Client: The site has a glutamate in a loop between helices. What protein is this, and what binds it in the model?

Consultant: The target is a DUF1801 domain-containing protein from Telluribacter, possibly a single domain of it. The binder is an antibody Fv with a heavy chain (HC) and a light chain (LC). All structures and outcomes here are computed, with no experiment behind them.

Client: These are the sequences.

Target: METTPYEYIEKQNPHVRGILFTMLGVIQTADEGISCRMNWGIPFFYFRGSSWCYLAFVKKWNCVEIGFTRGHLLPNNSGILLDRGRNTVRSIAFSSLQDFYSREEAVREVIQEALLLDISDTNYRPQIPR

Starting binder: VH: QVQLQESGAELVRPGASVKLSCKASGYSKISGHINWVKQRPGQGLEWIGNIDAGDGETNYNQKFKDKATLTVDKSSNTAYIQLSSPTSEDSAVYYCTRRYSGLQYWGQGTTLTVSA VL: DIQLTQSPALMSASPGEKVTMTCSASSSLASIYWYQQKPRSSPKPWIYLALLFRSGVPARFSGSGSGTSYSLTISSMEAEDAATYYCQQVLKKPKTFGGGTKLELK

Computed backbone of the complex, before any changes:
């Protein structure tokens, strides 16, 4: 029996679980062509056959992150993308749901820009973070 | 901006196959799924299924798998629903819908009346 | 299939009253949509997710909830708010709607 993204989220403590469920909904509703399945022990999101982001609780930083596998190619106009010393991955960190509510428009814009990258570069192979 | 234009109202006899259309336009596209929703007079809403306008892949609600056939003409970005062997139970308003960046867009609806 | 149960099926409110209606899911969901439908009109997207995303929707409307329990609230009823409201889940197939809450002006 394969662990599902919902099962991964349900294993987290209640505070983290709430953030993860909300971000799962935000990512999956961005486009009908997005699918979600487990990869490397965390939820990964796929569009047009390629993974483009992941969703995880990051113990090192004690936060939930949306990690964009080609994040180095994204404009960081709002400044919400963190590199954390990584070459290609960039992430948005959430310690509470308020971190999302206050930045909702910026988060949705980054997601849309990431989806556009996958349309234009079908040969890209993302680096797996963590 | 997304616009969905549905074909006009139809009156058909029982058993006379019918095909309704939904033309989608209005934005630079990431994905083009078209959903179909049925609403009988005075009743709630039922999801029939969807089709990806890009590759033609379909998903059907099991309730409608033997009633509805979804197709797409990719060149015109138009989706179709064909109803086989219509009965009075198929008399309803049929909506096409689409999602973009989390937002839902609905066509105006096509009224289908199946009468003797 | 995910069942969405809306309560109440029918309610009424006077102008200025606070209105709350609910949508309960048979299993946890990551998102829910709300629609407003008036007679002889298509359903109109109203509230998207429990996180408010408003495009042309009056500020008196709000959504809340997570998991299996969601609600739509009108802070102060107005005559134009009389309509039927539906919830929908879109992430698990088949996509399903709640049975609706009919809100009437008292």
């Amino acid at each position: 029996m394969e662990t599902t993204p919902y099962e991964y989220i349900e294993k987290q403590n209640p505070h983290v679980r709430g953030i993860l469920f909300t971000m799962l909904g935000v990512i999956q509703t961005a486009d009908e062509g997005i699918s979600c399945r487990m990869n490397w022990g965390i939820p990964f999101f796929y569009f047009r056959g390629s993974s483009w982001c992941y969703l995880a609780f990051v113990k090192k930083w004690n936060c939930v992150e949306i990690g964009f596998t080609r994040g180095h190619l994204l404009p960081n106009n709002s400044g919400i993308l963190l590199d954390r010393g990584r070459n290609t991955v960039r992430s948005i960190a959430f310690s509470s749901l308020q971190d999302f509510y206050s930045r909702e428009e910026a988060v949705r814009e980054v997601i849309q820009e990431a989806l556009l990258l996958d349309i234009s570069d079908t040969n890209y192979r993302p680096q797996i973070p963590r | 901006q997304v616009q969905l234009q549905e074909s006009g109202a139809e009156l058909v006899r029982p058993g006379a196959s019918v095909k309704l259309s939904c033309k989608a336009s209005g934005y630079s596209k990431i994905s083009g799924h078209i959903n179909w929703v049925k609403q009988r007079p005075g009743q709630g809403l039922e999801w029939i299924g969807n089709i990806d306008a890009g590759d033609g892949e379909t998903n059907y609600n099991q309730k409608f798998k033997d009633k509805a056939t979804l197709t797409v003409d990719k060149s015109s970005n138009t989706a179709y629903i064909q109803l086989s062997s219509p009965t009075s139970e198929d008399s309803a308003v049929y909506y096409c819908t689409r999602r973009y960046s989390g937002l839902q867009y609905w066509g105006q609806g096509t009224t289908l009346t199946v009468s003797a | 299939d995910i069942q969405l149960t809306q309560s109440p099926a029918l309610m009424s409110a006077s102008p200025g009253e606070k209105v709350t209606m609910t949508c309960s899911a048979s299993s946890s969901l990551a998102s829910i949509y709300w629609y407003q439908q008036k007679p002889r009109s298509s359903p109109k997207p109203w509230i998207y997710l429990a996180l408010l995303f408003r495009s042309g929707v009056p500020a008196r409307f709000s959504g809340s909830g997570s998991g299996t329990s969601y609600s739509l609230t009108i802070s102060s009823m107005e005559a134009e708010d009389a309509a039927t409201y539906y919830c929908q889940q879109v992430l698990k197939k088949p996509k399903t709607f709640g049975g609706g809450t009919k809100l009437e002006l008292k």

How do we name residues?

Consultant: Numbering is sequential along each chain, with no antibody scheme. Binder residues carry HC or LC; the rest, like that glutamate, Glu32, are the target's.

Client: Does the binder attach better after mutating HC histidine 33 to arginine and LC leucine 91 to glutamine?

Consultant: No, it is predicted to attach far less well. HC His33 in CDR-H1 packs on Glu32, whereas arginine only grazes it despite the opposite charge. LC position 91 in CDR-L3 loses Gln28, and the binder sits differently. Either mutation could be responsible.

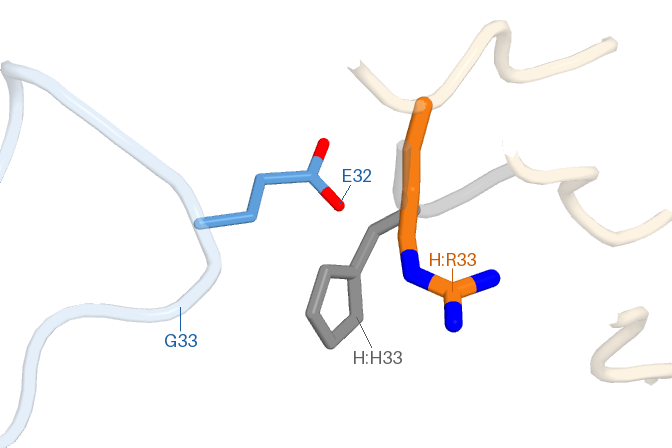
HC histidine 33 to arginine near Glu32 and Gly33, with the old side chain gray, the new orange and target residues blue. The close-ups each come from a single predicted structure, whose polar contacts are dashed; the discussion ignores those that don't recur across predictions.

Client: How does HC glycine 102 to aspartate change affinity?

Consultant: The prediction is that it lowers it. This CDR-H3 glycine makes a backbone-to-backbone hydrogen bond with Thr29. Aspartate loses that and rests against Arg108. HC Arg99 gains a salt bridge to Glu32, apparently too little compensation.

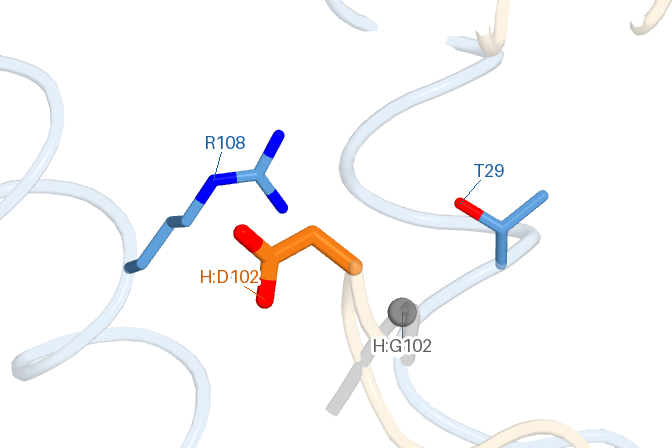
HC glycine 102 to aspartate, with Thr29 and Arg108.

Client: Does HC serine 101 to glutamine give better affinity than the running best?

Consultant: No, far poorer predicted affinity. The serine, also in CDR-H3, pairs its backbone with Ala30 and packs on Gln112. The variant has no reliable pose, so crowding by the longer side chain is only a guess.

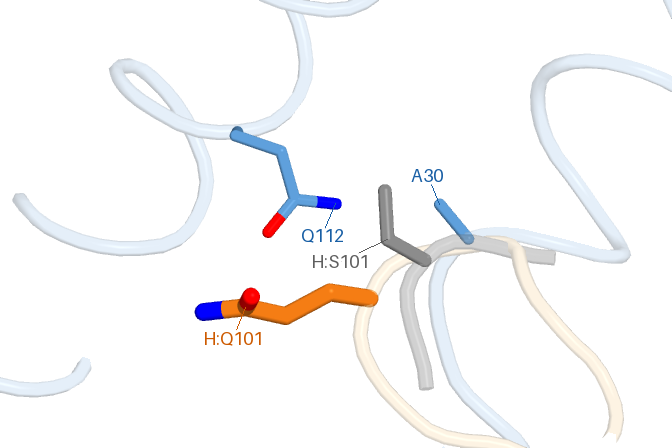
HC serine 101 to glutamine, with Ala30 and Gln112.

Client: Is attachment better with HC serine 31 to asparagine and HC arginine 99 to tyrosine?

Consultant: No, it is modelled as much weaker, without a trustworthy pose. HC Ser31 has no steady contact to lose, while HC Arg99 hydrogen-bonds to the Thr29 backbone and packs on Glu32. That makes the arginine's loss the likelier cause, though it isn't isolated.

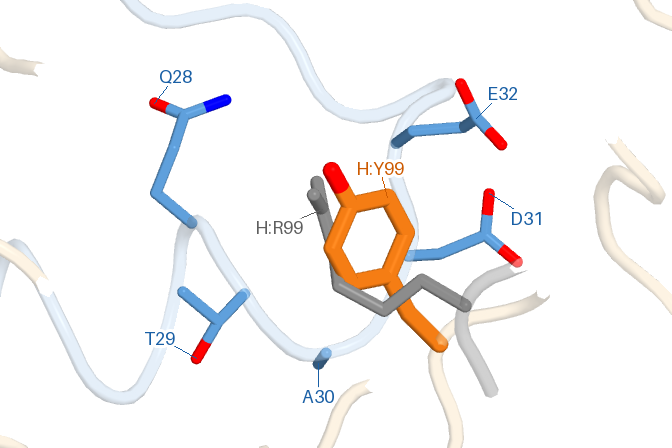
HC arginine 99 to tyrosine, with the target stretch from Gln28 to Glu32.

Client: What does HC serine 101 to leucine do to affinity?

Consultant: It is expected to lower it sharply. Leucine still packs on Gln112, but the backbone bond to Ala30 goes. Together with the glutamine result, this suggests little room for bulk.

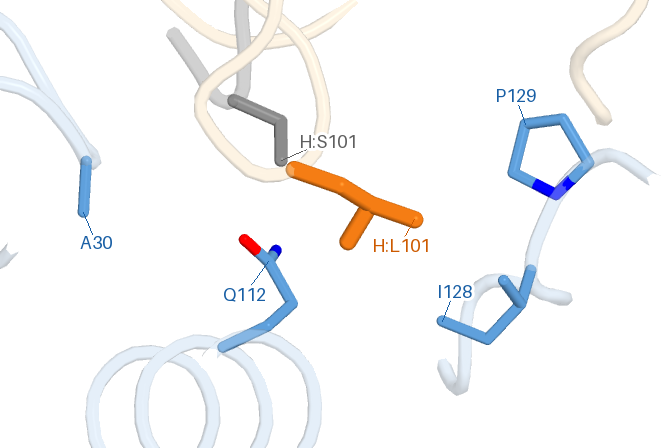
HC serine 101 to leucine, with Ala30, Gln112, Ile128 and Pro129.

Client: Do HC isoleucine 30 to threonine and HC histidine 33 to tyrosine improve on the running best?

Consultant: Yes, predicted affinity is better, and both carry forward. HC Ile30 in CDR-H1 has no steady contact, but threonine hydrogen-bonds to Asp31 and packs on Phe47 and Ile119. Its hydroxyl and methyl plausibly suit this mixed surface. Tyrosine packs on Glu32 as histidine does, and the credit can't be divided.

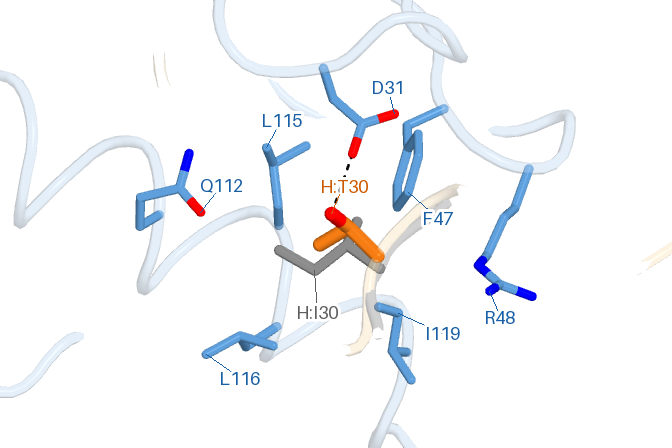
HC isoleucine 30 to threonine, with Asp31, Phe47, Ile119 and their neighbours.

Client: Does it attach better after HC tyrosine 33 to asparagine and LC leucine 52 to phenylalanine?

Consultant: No, far less well by prediction. The ring against Glu32 is removed, and LC Leu52 in CDR-L2, which only brushes Glu104 and Arg108, is enlarged. No dependable pose emerges to show which matters.

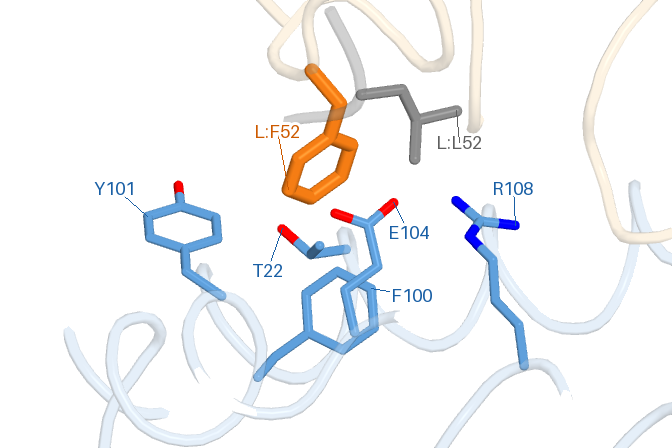
LC leucine 52 to phenylalanine, with Phe100, Tyr101, Glu104 and Arg108.

Client: How does HC glycine 102 to serine affect affinity?

Consultant: It raises computed affinity, giving a new running best. Serine keeps the backbone bond to Thr29, packs on that residue, and adds hydrogen bonds to it and the Val26 backbone. A small hydroxyl seems to fit where aspartate does not. Elsewhere, LC Tyr48 gains a bond to Glu104 and LC Leu52 reaches Phe100, while LC contacts with Tyr6 and Glu10 go.

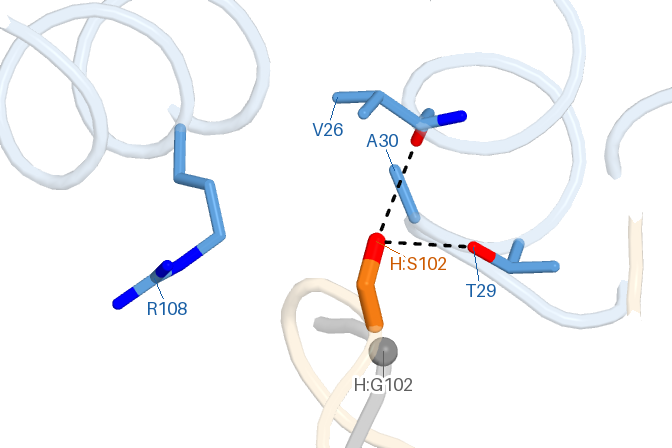
HC glycine 102 to serine, with Val26, Thr29, Ala30 and Arg108.

Client: Do LC leucine 52 to phenylalanine and LC phenylalanine 53 to leucine give better affinity?

Consultant: Yes, predicted affinity is better, and both are kept. LC Leu52 by now packs on Phe100 and Tyr101; phenylalanine holds both and adds Glu104. LC position 53 has no steady contact either way. A ring plausibly suits this aromatic patch, though it isn't tested alone. Its earlier poor showing may reflect the accompanying mutation or the different background.

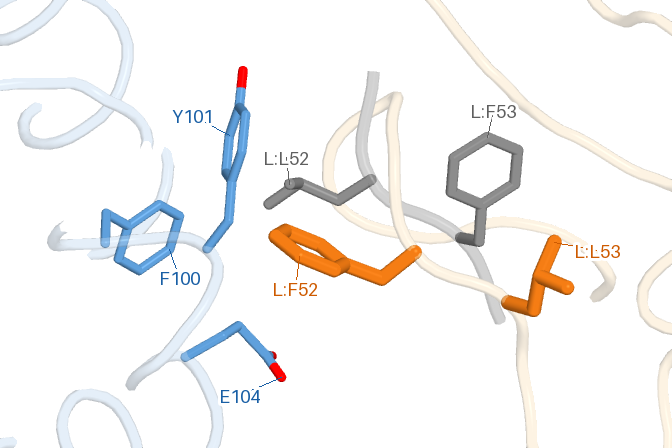
LC leucine 52 to phenylalanine and phenylalanine 53 to leucine, with Phe100, Tyr101 and Glu104.

Client: Is attachment better with HC threonine 30 to valine and LC tyrosine 48 to lysine?

Consultant: No, it is predicted to be much weaker. Valine finds hydrophobic contacts on Phe47 and Leu115 but lacks the hydroxyl for Asp31. LC Tyr48, a framework residue, hydrogen-bonds to both Glu104 and Arg108. Lysine forms a salt bridge with the first but puts positive charge beside the second. Both changes could hurt.

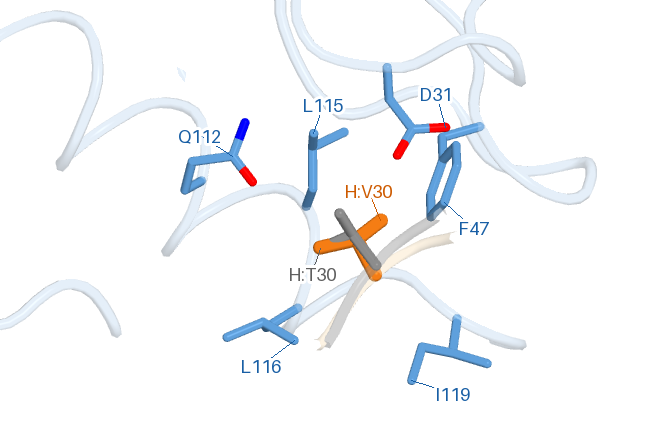
HC threonine 30 to valine, with Asp31, Phe47, Leu115 and their neighbours.

Client: How do HC serine 31 to glycine and HC serine 101 to asparagine change affinity?

Consultant: They lower it in the model. HC Ser31 now has a backbone hydrogen bond to Asp31, which glycine loses. Asparagine keeps the serine's backbone bonds to Ala30 and Arg108, but trades a side-chain bond to Arg108 for one to Gln112. HC Tyr100 also loses its packing on Gln112.

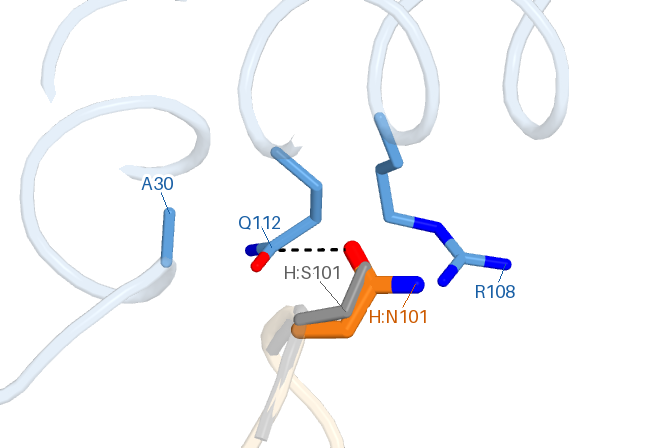
HC serine 101 to asparagine, with Ala30, Arg108 and Gln112.

Client: Does HC leucine 103 to phenylalanine beat the running best?

Consultant: No, expected affinity is poorer. This CDR-H3 leucine hardly reaches Arg108, and phenylalanine packs against it. However, HC Ser102 stops packing on Thr29, so the ring may disturb its neighbour.

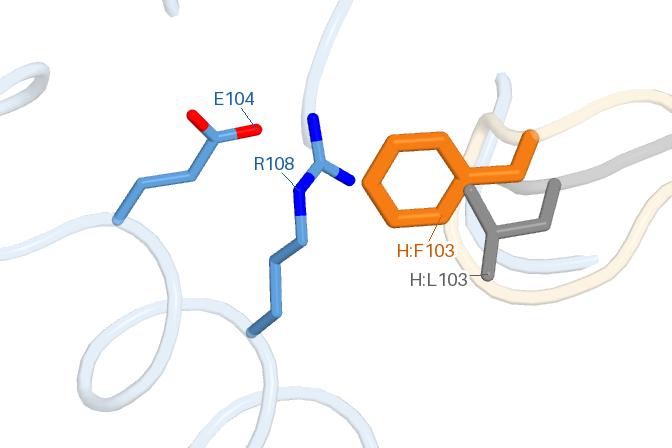
HC leucine 103 to phenylalanine, with Glu104 and Arg108.

Client: Does it attach better after LC serine 31 to tyrosine?

Consultant: No, the prediction is far weaker attachment. The CDR-L1 serine just skims Gly25, while tyrosine packs on Gly25 and Thr29. But LC Ala30 loses its packing on Leu24, LC Tyr48 on Glu104, and LC Leu91 on Thr29. The ring may wedge the surfaces apart.

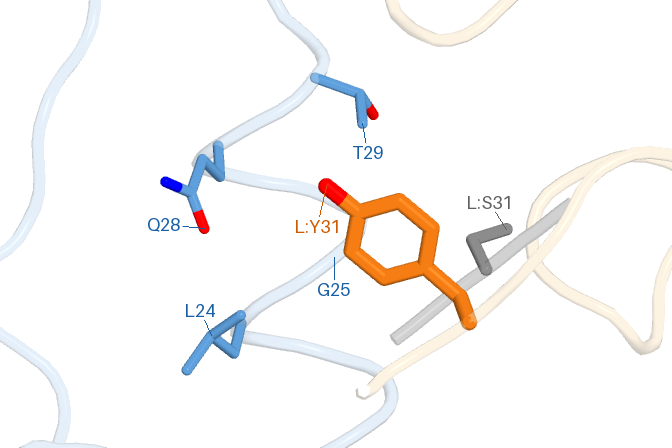
LC serine 31 to tyrosine, with Leu24, Gly25, Gln28 and Thr29.

Client: What happens to affinity with LC alanine 30 to arginine and LC leucine 51 to aspartate?

Consultant: Computed affinity falls steeply. The originals pack on Leu24 and Tyr101 respectively, hydrophobic partners that charges probably suit poorly. The binder adopts another pose, with arginine forming a salt bridge to Asp31 and touching Gln112, Leu115 and Leu116, and aspartate making no steady contact.

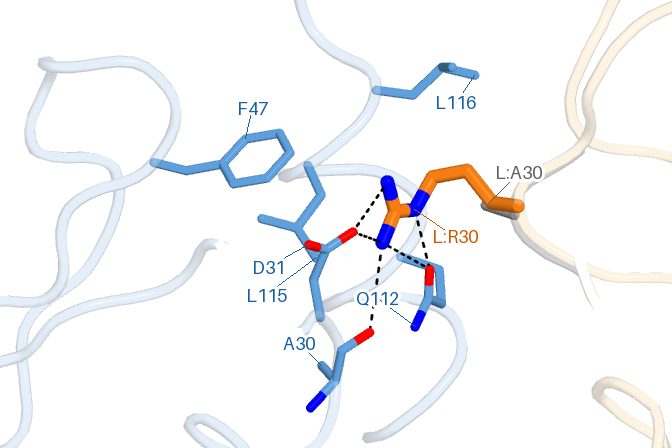
LC alanine 30 to arginine, with Asp31, Gln112, Leu115 and Leu116, and the old binder laid onto the new pose.

Client: Do HC arginine 99 to threonine and HC serine 101 to asparagine give better affinity?

Consultant: No, poorer predicted affinity. Threonine still packs on Thr29 and Glu32 and makes a backbone bond to Glu32, but loses the arginine's salt bridge there and its bond to the Thr29 backbone. Asparagine again trades an Arg108 bond for one to Gln112. Neither effect is isolated.

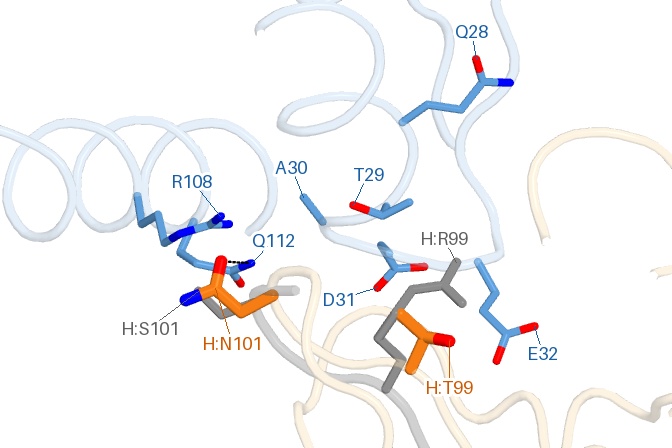
HC arginine 99 to threonine and serine 101 to asparagine, with Thr29, Glu32, Arg108 and Gln112.

Client: Is attachment better with HC asparagine 50 to arginine and LC alanine 30 to glutamine?

Consultant: No, it is modelled as far weaker, with no credible pose. HC Asn50 in CDR-H2 hydrogen-bonds to Glu32, and LC Ala30 sits against Leu24. Both replacements are longer and might crowd the interface, but no contacts confirm that.

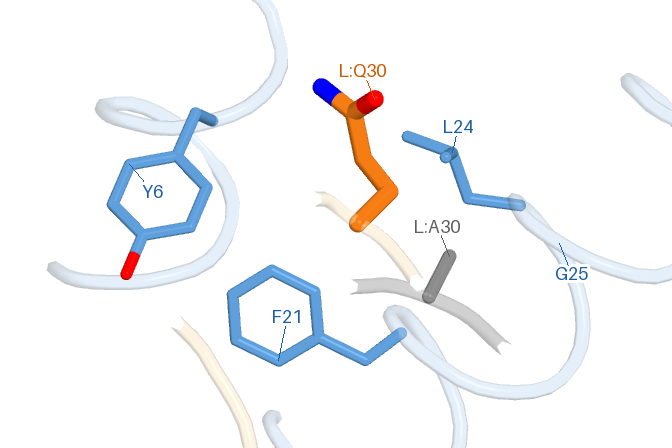
LC alanine 30 to glutamine, with Tyr6, Phe21, Leu24 and Gly25.

Client: Which design is best overall?

Consultant: The one carrying HC Thr30, Tyr33 and Ser102 with LC Phe52 and Leu53. Its predicted binding is far better than the start's, and its modelled interface is confident.

Final binder: VH: QVQLQESGAELVRPGASVKLSCKASGYSKTSGYINWVKQRPGQGLEWIGNIDAGDGETNYNQKFKDKATLTVDKSSNTAYIQLSSPTSEDSAVYYCTRRYSSLQYWGQGTTLTVSA VL: DIQLTQSPALMSASPGEKVTMTCSASSSLASIYWYQQKPRSSPKPWIYLALFLRSGVPARFSGSGSGTSYSLTISSMEAEDAATYYCQQVLKKPKTFGGGTKLELK

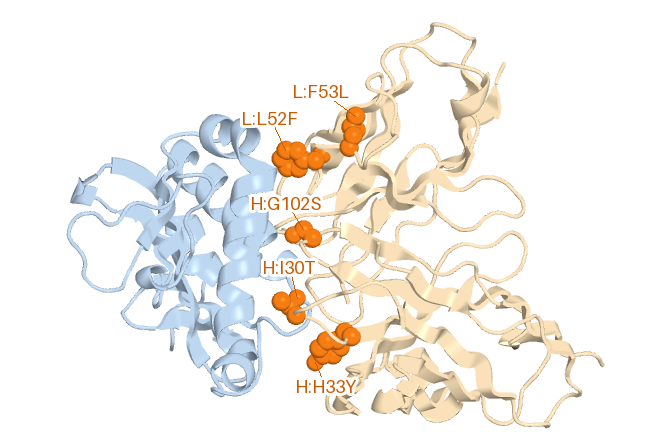
The whole final complex, with the target pale blue, the binder pale orange and side chains that differ from the start as orange spheres.

Client: So what does this target want from a binder?

Consultant: The predictions favor surrounding Glu32 with salt bridges from HC Arg99 and LC Lys95, hydrogen bonds from HC Asn35 and Asn50, and a ring at HC 33. They favor small hydroxyl residues at HC 101 and 102, whose backbones pair with Ala30 and Thr29, and threonine at HC 30 for Asp31. LC Tyr48 bridges Glu104 and Arg108, while hydrophobic LC Leu49, Leu51 and Phe52 cover Val26, Tyr101 and Phe100.

They disfavor bulk at HC 101, HC 103 and LC 31, aspartate at HC 102 and, less certainly, long polar side chains at LC 30. Variants that add a charge or a contact while displacing established ones fare worse in these models.